Mutations in a nanobody designed against an AraC-type DNA-binding protein

The target is an AraC-type DNA-binding protein from Lewinellaceae, or possibly one domain of it.

Target sequence: MQEQTLYIDDMVCYRCILVVEQLLKEAGWKILEIELGYVRAIPPTANISLQGLSDGLRKVGLRLRQDGHNLITQVKGIIIEYVYDDLATMDIPLSEIIVREVEMSYSYVSRHFSSSEQRTIEEFYQLHRIERAKRLLFQTNTNIKSVAQRLKYKSPGHFSASFRKLTGETPSDFRAKGNYKPQPIDKL

Starting nanobody, numbered sequentially rather than by an antibody scheme: QVQLQESGGGLVQPGGSLRLSCAASGSIFEVNNAGWYRQTPGNQRELVATITKRRRTYYADSLKGRFTISRENAENTVYLQMNSLKPEDTAIYYCKYYITDANGIGYDYWGQGTQVTVSS

Predicted structure:
């Protein structure tokens, strides 16, 4: 059987990876690689219909994409993985990962991203860092300092300022309200 | 508490091979990313290779094609296969784990280091 690459929208967290893995295994696929936004796998039969997998993914809030890998989609997936899989903790700059994965200069990628998205890679990155911060504040009781450290802010103060700039409120006030409703990462 | 056990270092001739391993044990909820770093006297520790929990890999440019990082998740162990070793690869090699707790908060854990010496 020849491997296929399946692109999956709305795949916003690590637990989505586990759900996708289970769905593929139950459908008889042999998984070679699984990442936020895509999976490489071998189908159980040649010419398998993807409708059953698509239906299963939809039930858990995920969407199988039929035609969707282009430069911008790939770059978005890299940024999302960098934020949600904590790649900053491994001392690799985001720009270096982007250049290696897309095999184009950062200048080219950055200009193309800005033109296509009407926002910069840096703005997209910061948006996702703050969305990740909201999830950590909502889902855990850890202190603000620990959240800032996890997300690699220079200090709790820098984190709080960035959080307020992008959300309009402090991290402490956000946690106290307790009314956060997560958005799918690909709709940011 | 988490304990890291590094092994596989030692003395080797130029052109030789070594395989480093680093096993994490103890009170582990979820192992996330892992990597290998190296340090020579008087210099900052530098990244050699990293591997995500889903086995995506990244390497320092100077090591292209000579080193391979891998992991065995069932045993919380990460490996570094080092081929075609050169005297400039002589260093103390450290493994690093990023491990998350049940609340989703992650912490860095470092090994004690293992010496790799490539004789000239």
């Amino acid at each position: 059987m020849q491997e296929q690459t399946l692109y999956i929208d709305d795949m916003v967290c690590y637990r989505c990876i586990l759900v996708v893995e289970q769905l593929l295994k139950e459908a008889g696929w042999k998984i070679l690689e699984i990442e936020l936004g895509y999976v490489r796998a071998i189908p159980p039969t040649a010419n398998i219909s993807l409708q059953g997998l698509s239906d299963g993914l939809r039930k858990v809030g995920l969407r199988l994409r039929q035609d969707g890998h282009n430069l911008i989609t790939q770059v978005k997936g890299i940024i999302i993985e960098y934020v949600y899989d904590d790649l900053a903790t491994m001392d690799i700059p985001l720009s270096e990962i982007i250049v290696r994965e897309v095999e184009m200069s950062y200048s080219y990628v950055s200009r193309h991203f800005s033109s296509s998205e009407q926002r910069t890679i840096e703005e997209f990155y910061q948006l996702h860092r703050i969305e990740r911060a909201k999830r950590l504040l909502f889902q855990t009781n850890t202190n603000i300092k620990s959240v800032a450290q996890r997300l690699k802010y220079k200090s709790p103060g820098h984190f709080s300022a960035s959080f307020r700039k992008l959300t309009g409120e402090t991290p402490s006030d956000f946690r106290a309200k307790g009314n956060y409703k997560p958005q799918p990462i690909d709709k940011l | 508490q988490v304990q890291l056990q590094e092994s596989g270092g030692g003395l080797v001739q130029p052109g030789g091979s070594l395989r480093l391993s680093c096993a994490a044990s103890g009170s582990i909820f979820e192992v996330n990313n892992a990597g290998w770093y190296r340090q020579t006297p008087g210099n900052q520790r530098e990244l050699v290779a990293t591997i995500t929990k889903r086995r995506r890999t990244y390497y320092a440019d100077s090591l292209k094609g000579r080193f391979t990082i891998s992991r065995e998740n069932a045993e919380n162990t990460v490996y570094l296969q080092m081929n075609s070793l050169k005297p400039e690869d002589t260093a103390i090699y450290y493994c690093k784990y990023y491990i998350t707790d049940a609340n989703g908060i992650g912490y860095d854990y470092w090994g004690q280091g293992t010496q790799v010496t490539v004789s000239s």

All structures and effects on binding are computed, not measured, and reflect how a structure prediction model judges the interface.

(1) The first candidate carries Tyr98Thr in CDR3, where the tyrosine packs against target Thr89. The mutation is predicted to weaken binding, and the starting design remains the incumbent, the best design so far. The model cannot place the candidate reliably, so its contacts are unknown. Threonine may be too short to cover the surface that the ring reaches.

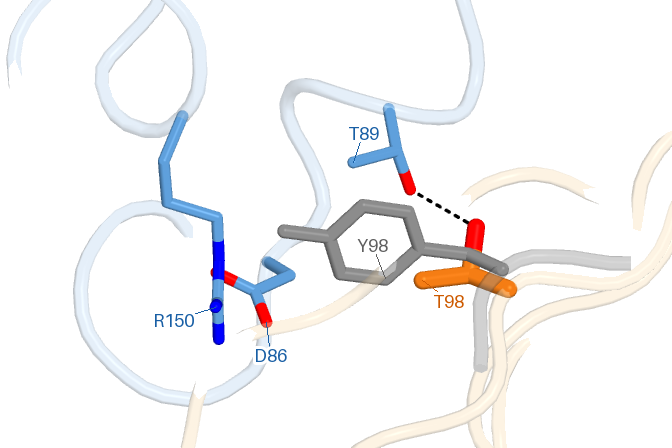
Tyr98Thr near target Asp86, Thr89 and Arg150, with the old side chain in gray, the new one in orange and target residues in blue. In every panel, a dashed line is a polar contact in that particular model; a bond that most other predictions lack is treated as absent in the text.

(2) Asn33Lys alters a CDR1 residue that hydrogen-bonds to the backbone of target Asp85 and lies against target Met90. It is predicted to be severely damaging and is discarded. No dependable pose emerges. Although acidic target residues are nearby, a flexible, charged side chain may be poorly suited to a spot against methionine.

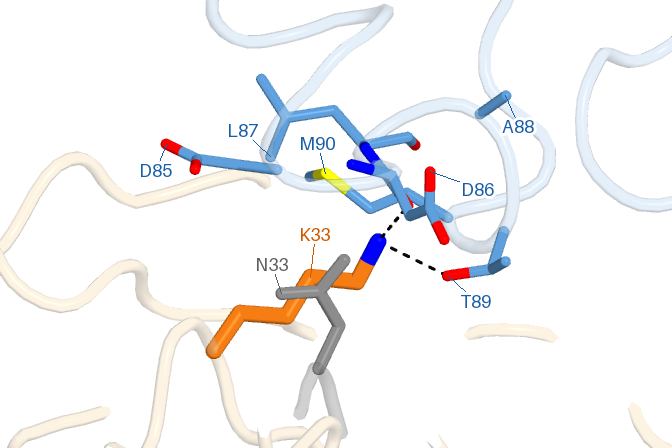
Asn33Lys beside the target stretch from Asp85 to Met90.

(3) This candidate combines Asn32His, Thr50Lys, Tyr98Glu and Asn103Arg. Thr50 in CDR2 rests on target Met90 and Ile92, and Tyr98 on target Thr89, while Asn32 only grazes target Asp85 and Asp86, and Asn103 target Thr140. By the model, the candidate is far less likely to bind, and the incumbent stands. Its placement is uncertain. Putting lysine against two hydrophobic residues and losing the ring at 98 are plausible causes, but the four effects cannot be separated.

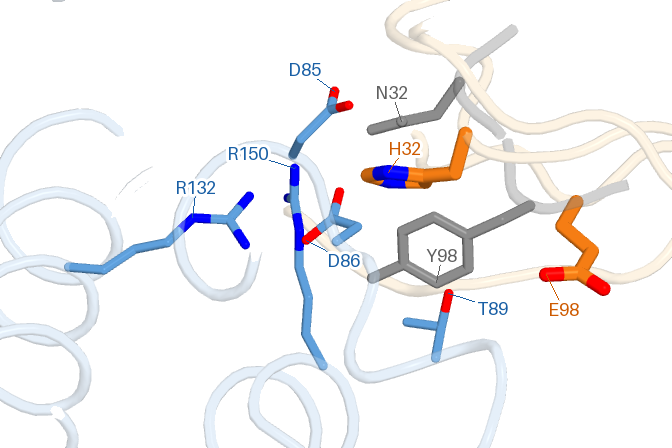
Tyr98Glu and Asn32His with target Asp85, Asp86, Thr89, Arg132 and Arg150.

(4) Ala34Ile, Lys53Leu, Tyr58Val and Lys96Trp are introduced together. Ala34 lightly touches target Met90, and Lys53 has no lasting contact. Tyr58 in CDR2 covers target Leu87, Ile92 and Ile97, while Lys96 in CDR3 hydrogen-bonds to the backbone of target Thr89 and forms a salt bridge with target Asp91. The set is predicted to weaken binding greatly and is dropped. The model settles on no pose. Valine probably covers less of the hydrophobic patch, and tryptophan cannot supply the salt bridge, though neither is tested alone here.

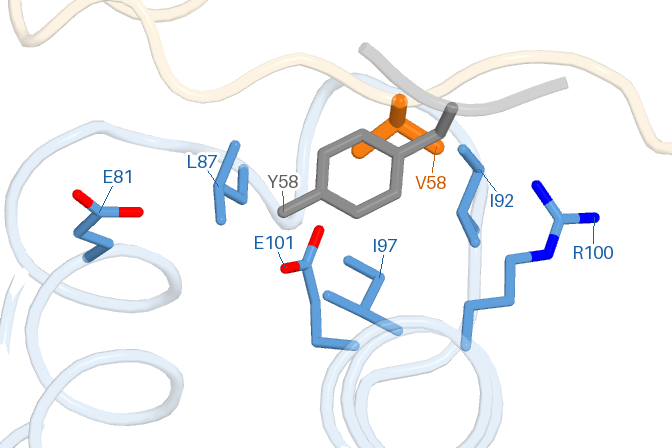
Tyr58Val with target Leu87, Ile92, Ile97, Arg100 and Glu101.

(5) The next candidate carries Asn32Ser, Tyr58Arg, Tyr98Asn and Asn103Val. The two asparagines are marginal contacts, whereas Tyr58 lies on target Leu87, Ile92 and Ile97, and Tyr98 on target Thr89. The combination is predicted to be highly damaging, leaving the incumbent unchanged. Again there is no trustworthy pose. Removing two packing rings, and placing a charge on a hydrophobic patch, could together account for the result.

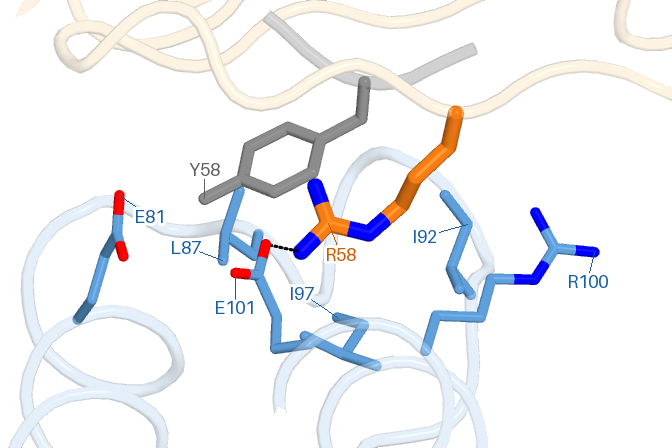
Tyr58Arg with target Leu87, Ile92, Ile97, Arg100 and Glu101.

(6) Lys96Phe changes only the lysine that engages the backbone of target Thr89 and the carboxylate of target Asp91. The model rates this candidate much less likely to bind, and Lys96 stays. No reliable complex is obtained, but a phenyl ring can make neither polar interaction. Their loss is the likely cause and may also have contributed in candidate 4.

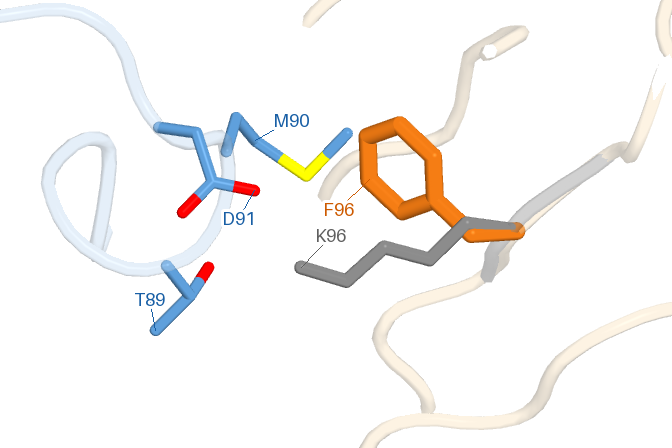
Lys96Phe, superposed on the earlier design's pose, with target Thr89, Met90 and Asp91.

(7) Gly104Glu adds a side chain at a CDR3 position whose backbone hydrogen-bonds to target Arg150. It is predicted to strengthen binding greatly, and the candidate becomes the incumbent. Glu104 keeps the backbone bond, adds a salt bridge to Arg150 and packs against target Leu136 and Thr140. Elsewhere, binder Lys96 gains packing on target Met90, and binder Arg54 loses its packing and salt bridge with target Glu35. The gain probably comes from reaching unused surface with a complementary charge.

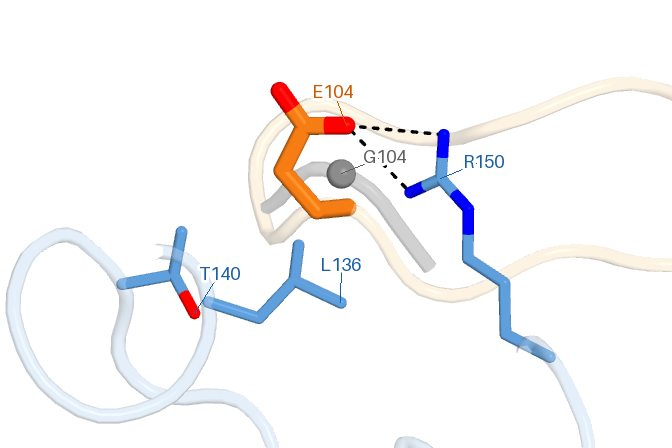
Gly104Glu with target Leu136, Thr140 and Arg150, the earlier binder superposed on the candidate's pose.

(8) Thr50Val exchanges a hydroxyl for a methyl group on the CDR2 residue that rests against target Met90 and Ile92. The mutation is predicted to be advantageous and is carried forward. Valine keeps both contacts, although binder Tyr37 loses a hydrogen bond to target Asp91. A fully nonpolar side chain of the same shape probably suits these hydrophobic neighbors better, consistent with the result for the Thr50Lys combination.

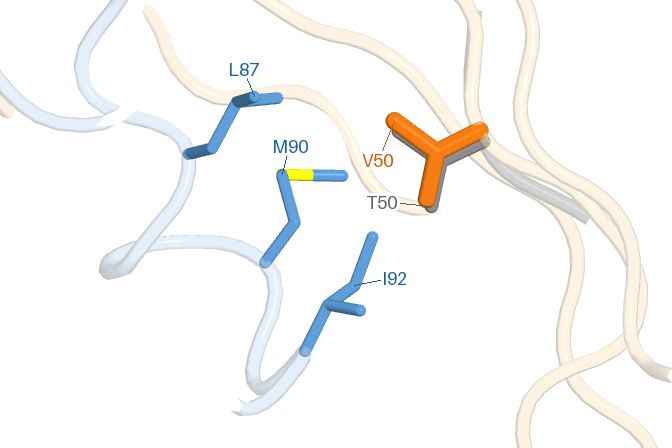
Thr50Val with target Leu87, Met90 and Ile92.

(9) This candidate joins Asn33Tyr, Tyr98His, Ala102Arg and Ile105Leu. In the incumbent, Asn33 hydrogen-bonds to the backbone of target Asp85 and Asp86 and lies on Met90. Tyr98 packs on target Asp86 and Thr89, Ile105 packs on target Thr142 and Ser146, and Ala102 has no stable partner. The candidate is more likely to bind, by the model, and replaces the incumbent. The pose shifts. Tyr33 packs against target Thr89 and Met90, hydrogen-bonding to both backbones and the threonine side chain. His98 keeps the earlier packing and adds a hydrogen bond to target Asp86, Leu105 lies on target Thr140 and Arg150, and Arg102 stays free. Binder Asn32 and Lys53 now engage target Asp85, by a backbone hydrogen bond and a salt bridge respectively. Binder Val50, Tyr58 and Lys96 lose packing on target Ile92, Leu87 and Met90, in that order. The added polar contacts may explain the gain, but no single mutation can be credited.

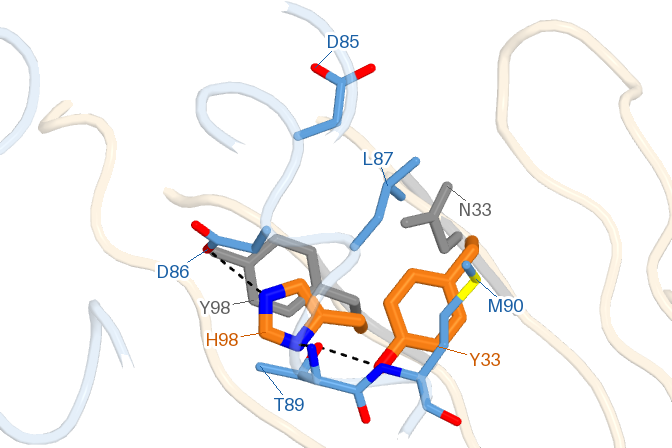
Asn33Tyr and Tyr98His with target Asp85, Asp86, Leu87, Thr89 and Met90, the earlier binder superposed on the candidate's pose.

(10) Tyr58Phe, His98Phe, Arg102Asp and Asn103Asp come next. Tyr58 now packs on target Met90, Ile92, Ile97 and Arg100 and hydrogen-bonds to Glu101, while His98 bonds to target Asp86 and packs on it and Thr89. Arg102 is free, and Asn103 skims target Leu136, Gln139 and Thr140. The set is predicted to weaken binding and is not kept. Both phenylalanines still pack, but both hydrogen bonds vanish, and Phe58 leaves target Ile92 and Arg100. The aspartates make little or no contact. Binder Asn32 gains a hydrogen bond to target Asp86, and CDR3 rearranges its bonds around target Arg132 and Arg150. The polar groups on the two rings probably matter, although neither is isolated.

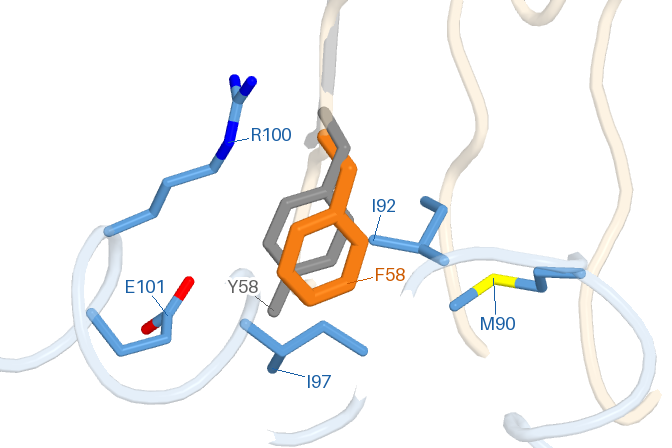
Tyr58Phe with target Met90, Ile92, Ile97, Arg100 and Glu101.

(11) Arg54Lys modifies a CDR2 residue that packs on target Glu81 and forms a salt bridge with it. The mutation is predicted to be tolerated, without benefit, so the incumbent stays. Lysine retains the packing but not the salt bridge. That bridge appears dispensable, perhaps because binder Arg56 also pairs with Glu81 in the incumbent.

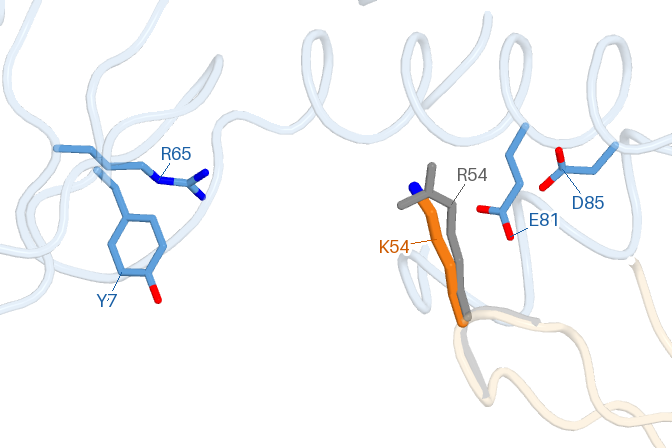
Arg54Lys with target Tyr7, Arg65, Glu81 and Asp85.

(12) Leu105Arg replaces the CDR3 leucine lying against target Thr140 and Arg150. It is predicted to be damaging and is set aside. The new arginine only brushes target Thr142 and Arg150. Backbone hydrogen bonds from binder Glu104 to target Arg132 and from binder Gly106 to target Arg150 disappear, though Glu104 regains one to Arg150. Lost packing and a positive charge close to Arg150 are the likely causes.

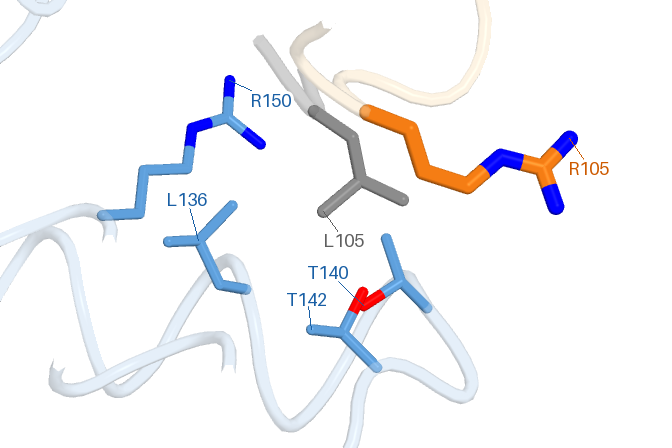
Leu105Arg with target Leu136, Thr140, Thr142 and Arg150.

(13) Arg55Gly removes a CDR2 side chain that has no persistent target contact. Predicted binding is essentially unchanged, and the incumbent is retained. Glycine makes no contact either, suggesting that this position contributes little to the interface.

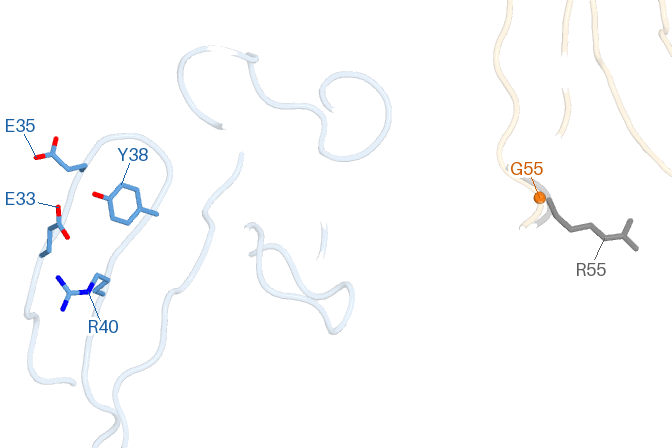
Arg55Gly with target Glu33, Glu35, Tyr38 and Arg40.

(14) Val31Ile enlarges a CDR1 residue that does not engage the target. The candidate is about as likely to bind as the incumbent, by the model, and is not adopted. Isoleucine also finds no partner, so the extra carbon presumably has nothing to pack against.

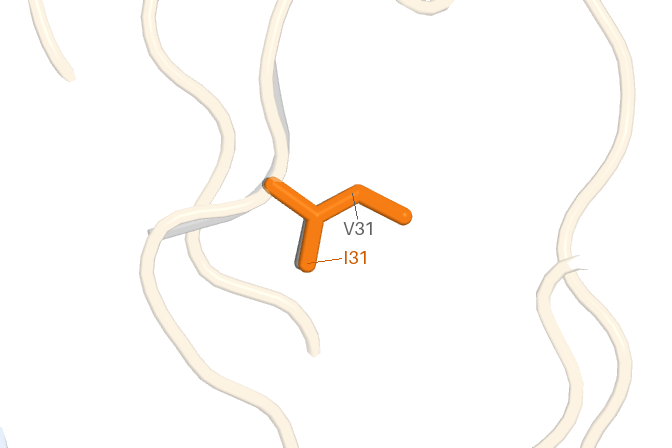
Val31Ile, with no target residue close enough to be drawn.

(15) Tyr107Asn substitutes a small amide for a CDR3 ring that packs on target Arg150. It is predicted to be neutral, and Tyr107 stays. Asparagine hardly reaches Arg150, while binder Glu104 gains a salt bridge to target Arg132. Either the ring contributes little or the new bridge offsets its loss.

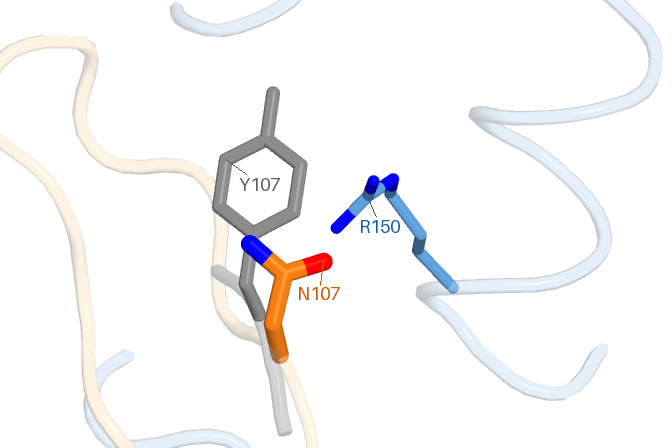
Tyr107Asn beside target Arg150.

(16) Tyr59Trp alters a CDR2 residue in only glancing contact with target Arg100. The model predicts no real change in binding, so the incumbent holds. Tryptophan touches Arg100 just as lightly, and its larger ring apparently finds no additional surface.

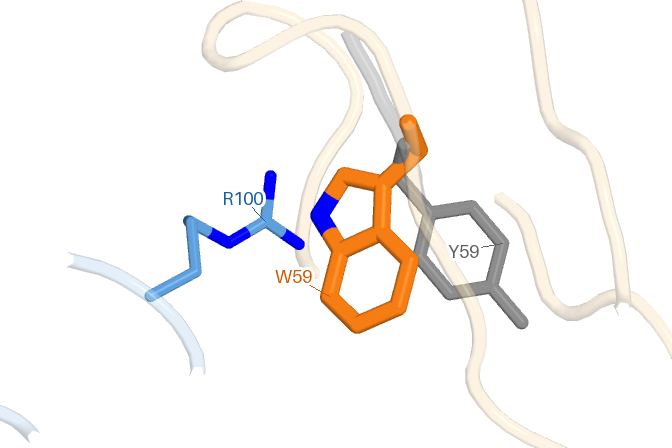
Tyr59Trp beside target Arg100.

(17) Leu105Trp places a large aromatic residue where leucine packs on target Thr140 and Arg150. It is predicted to be tolerated but no better, and is not carried forward. Tryptophan leaves Thr140 and spreads over target Leu136, Thr142, Ser146, Val147 and Arg150, while binder Glu104 gains a salt bridge to target Arg132. The contacts do not explain why this brings no gain. Together with candidate 12, the result suggests that the site accepts bulk more readily than positive charge.

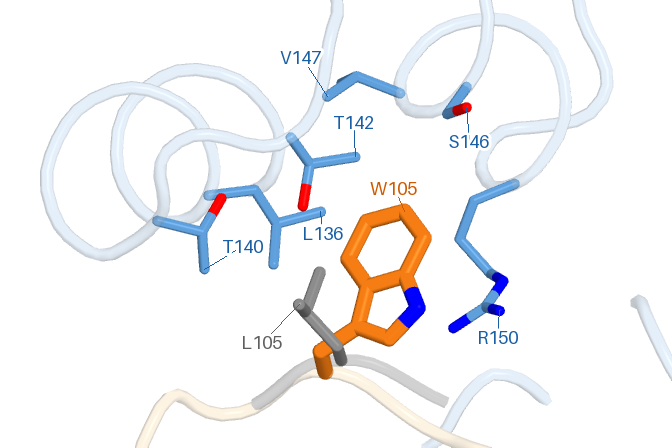
Leu105Trp with target Leu136, Thr140, Thr142, Ser146, Val147 and Arg150.

The best design overall is candidate 9, which carries Asn33Tyr, Thr50Val, Tyr98His, Ala102Arg, Gly104Glu and Ile105Leu. It is predicted to bind far better than the starting design, with a confidently modelled interface.

Final sequence: QVQLQESGGGLVQPGGSLRLSCAASGSIFEVNYAGWYRQTPGNQRELVAVITKRRRTYYADSLKGRFTISRENAENTVYLQMNSLKPEDTAIYYCKYHITDRNELGYDYWGQGTQVTVSS

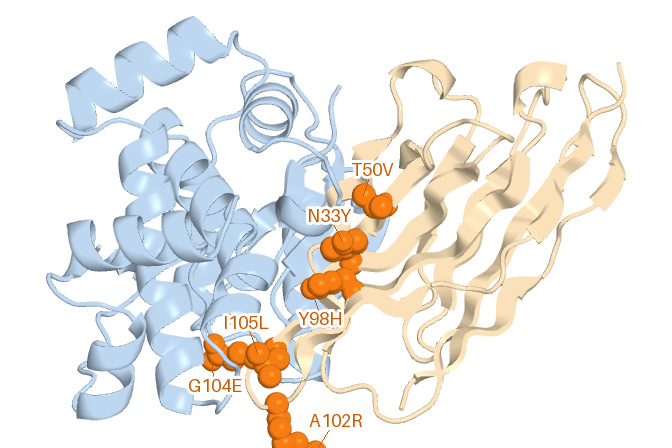
The final complex, with the target in pale blue, the binder in pale orange and side chains that differ from the start as orange spheres.

The predictions favor a binder that covers the target's hydrophobic patch of Leu87, Met90, Ile92 and Ile97 while satisfying the polar groups around it. Binder position 50 prefers nonpolar valine to threonine, and lysine at 96 supplies a hydrogen bond to the backbone of target Thr89. Rings that can also hydrogen-bond appear to suit binder positions 33, 58 and 98, as tyrosine, tyrosine and histidine, although that evidence comes largely from combined mutations. Binder Lys53, Arg54 and Arg56 complement the acidic target residues Asp85, Glu81 and Glu101.

At the second patch, around target Arg132, Leu136, Thr140 and Arg150, the predictions favor glutamate at binder position 104 and a hydrophobic residue at 105. Glu104 gives the largest predicted gain, though its salt bridge to Arg150 does not persist in the final pose. They argue against lysine at binder position 33, arginine at 105, phenylalanine at 96 and threonine at 98 and, less directly, against charges on the hydrophobic patch. The single mutations tried at binder positions 31, 54, 55, 59 and 107 make little predicted difference.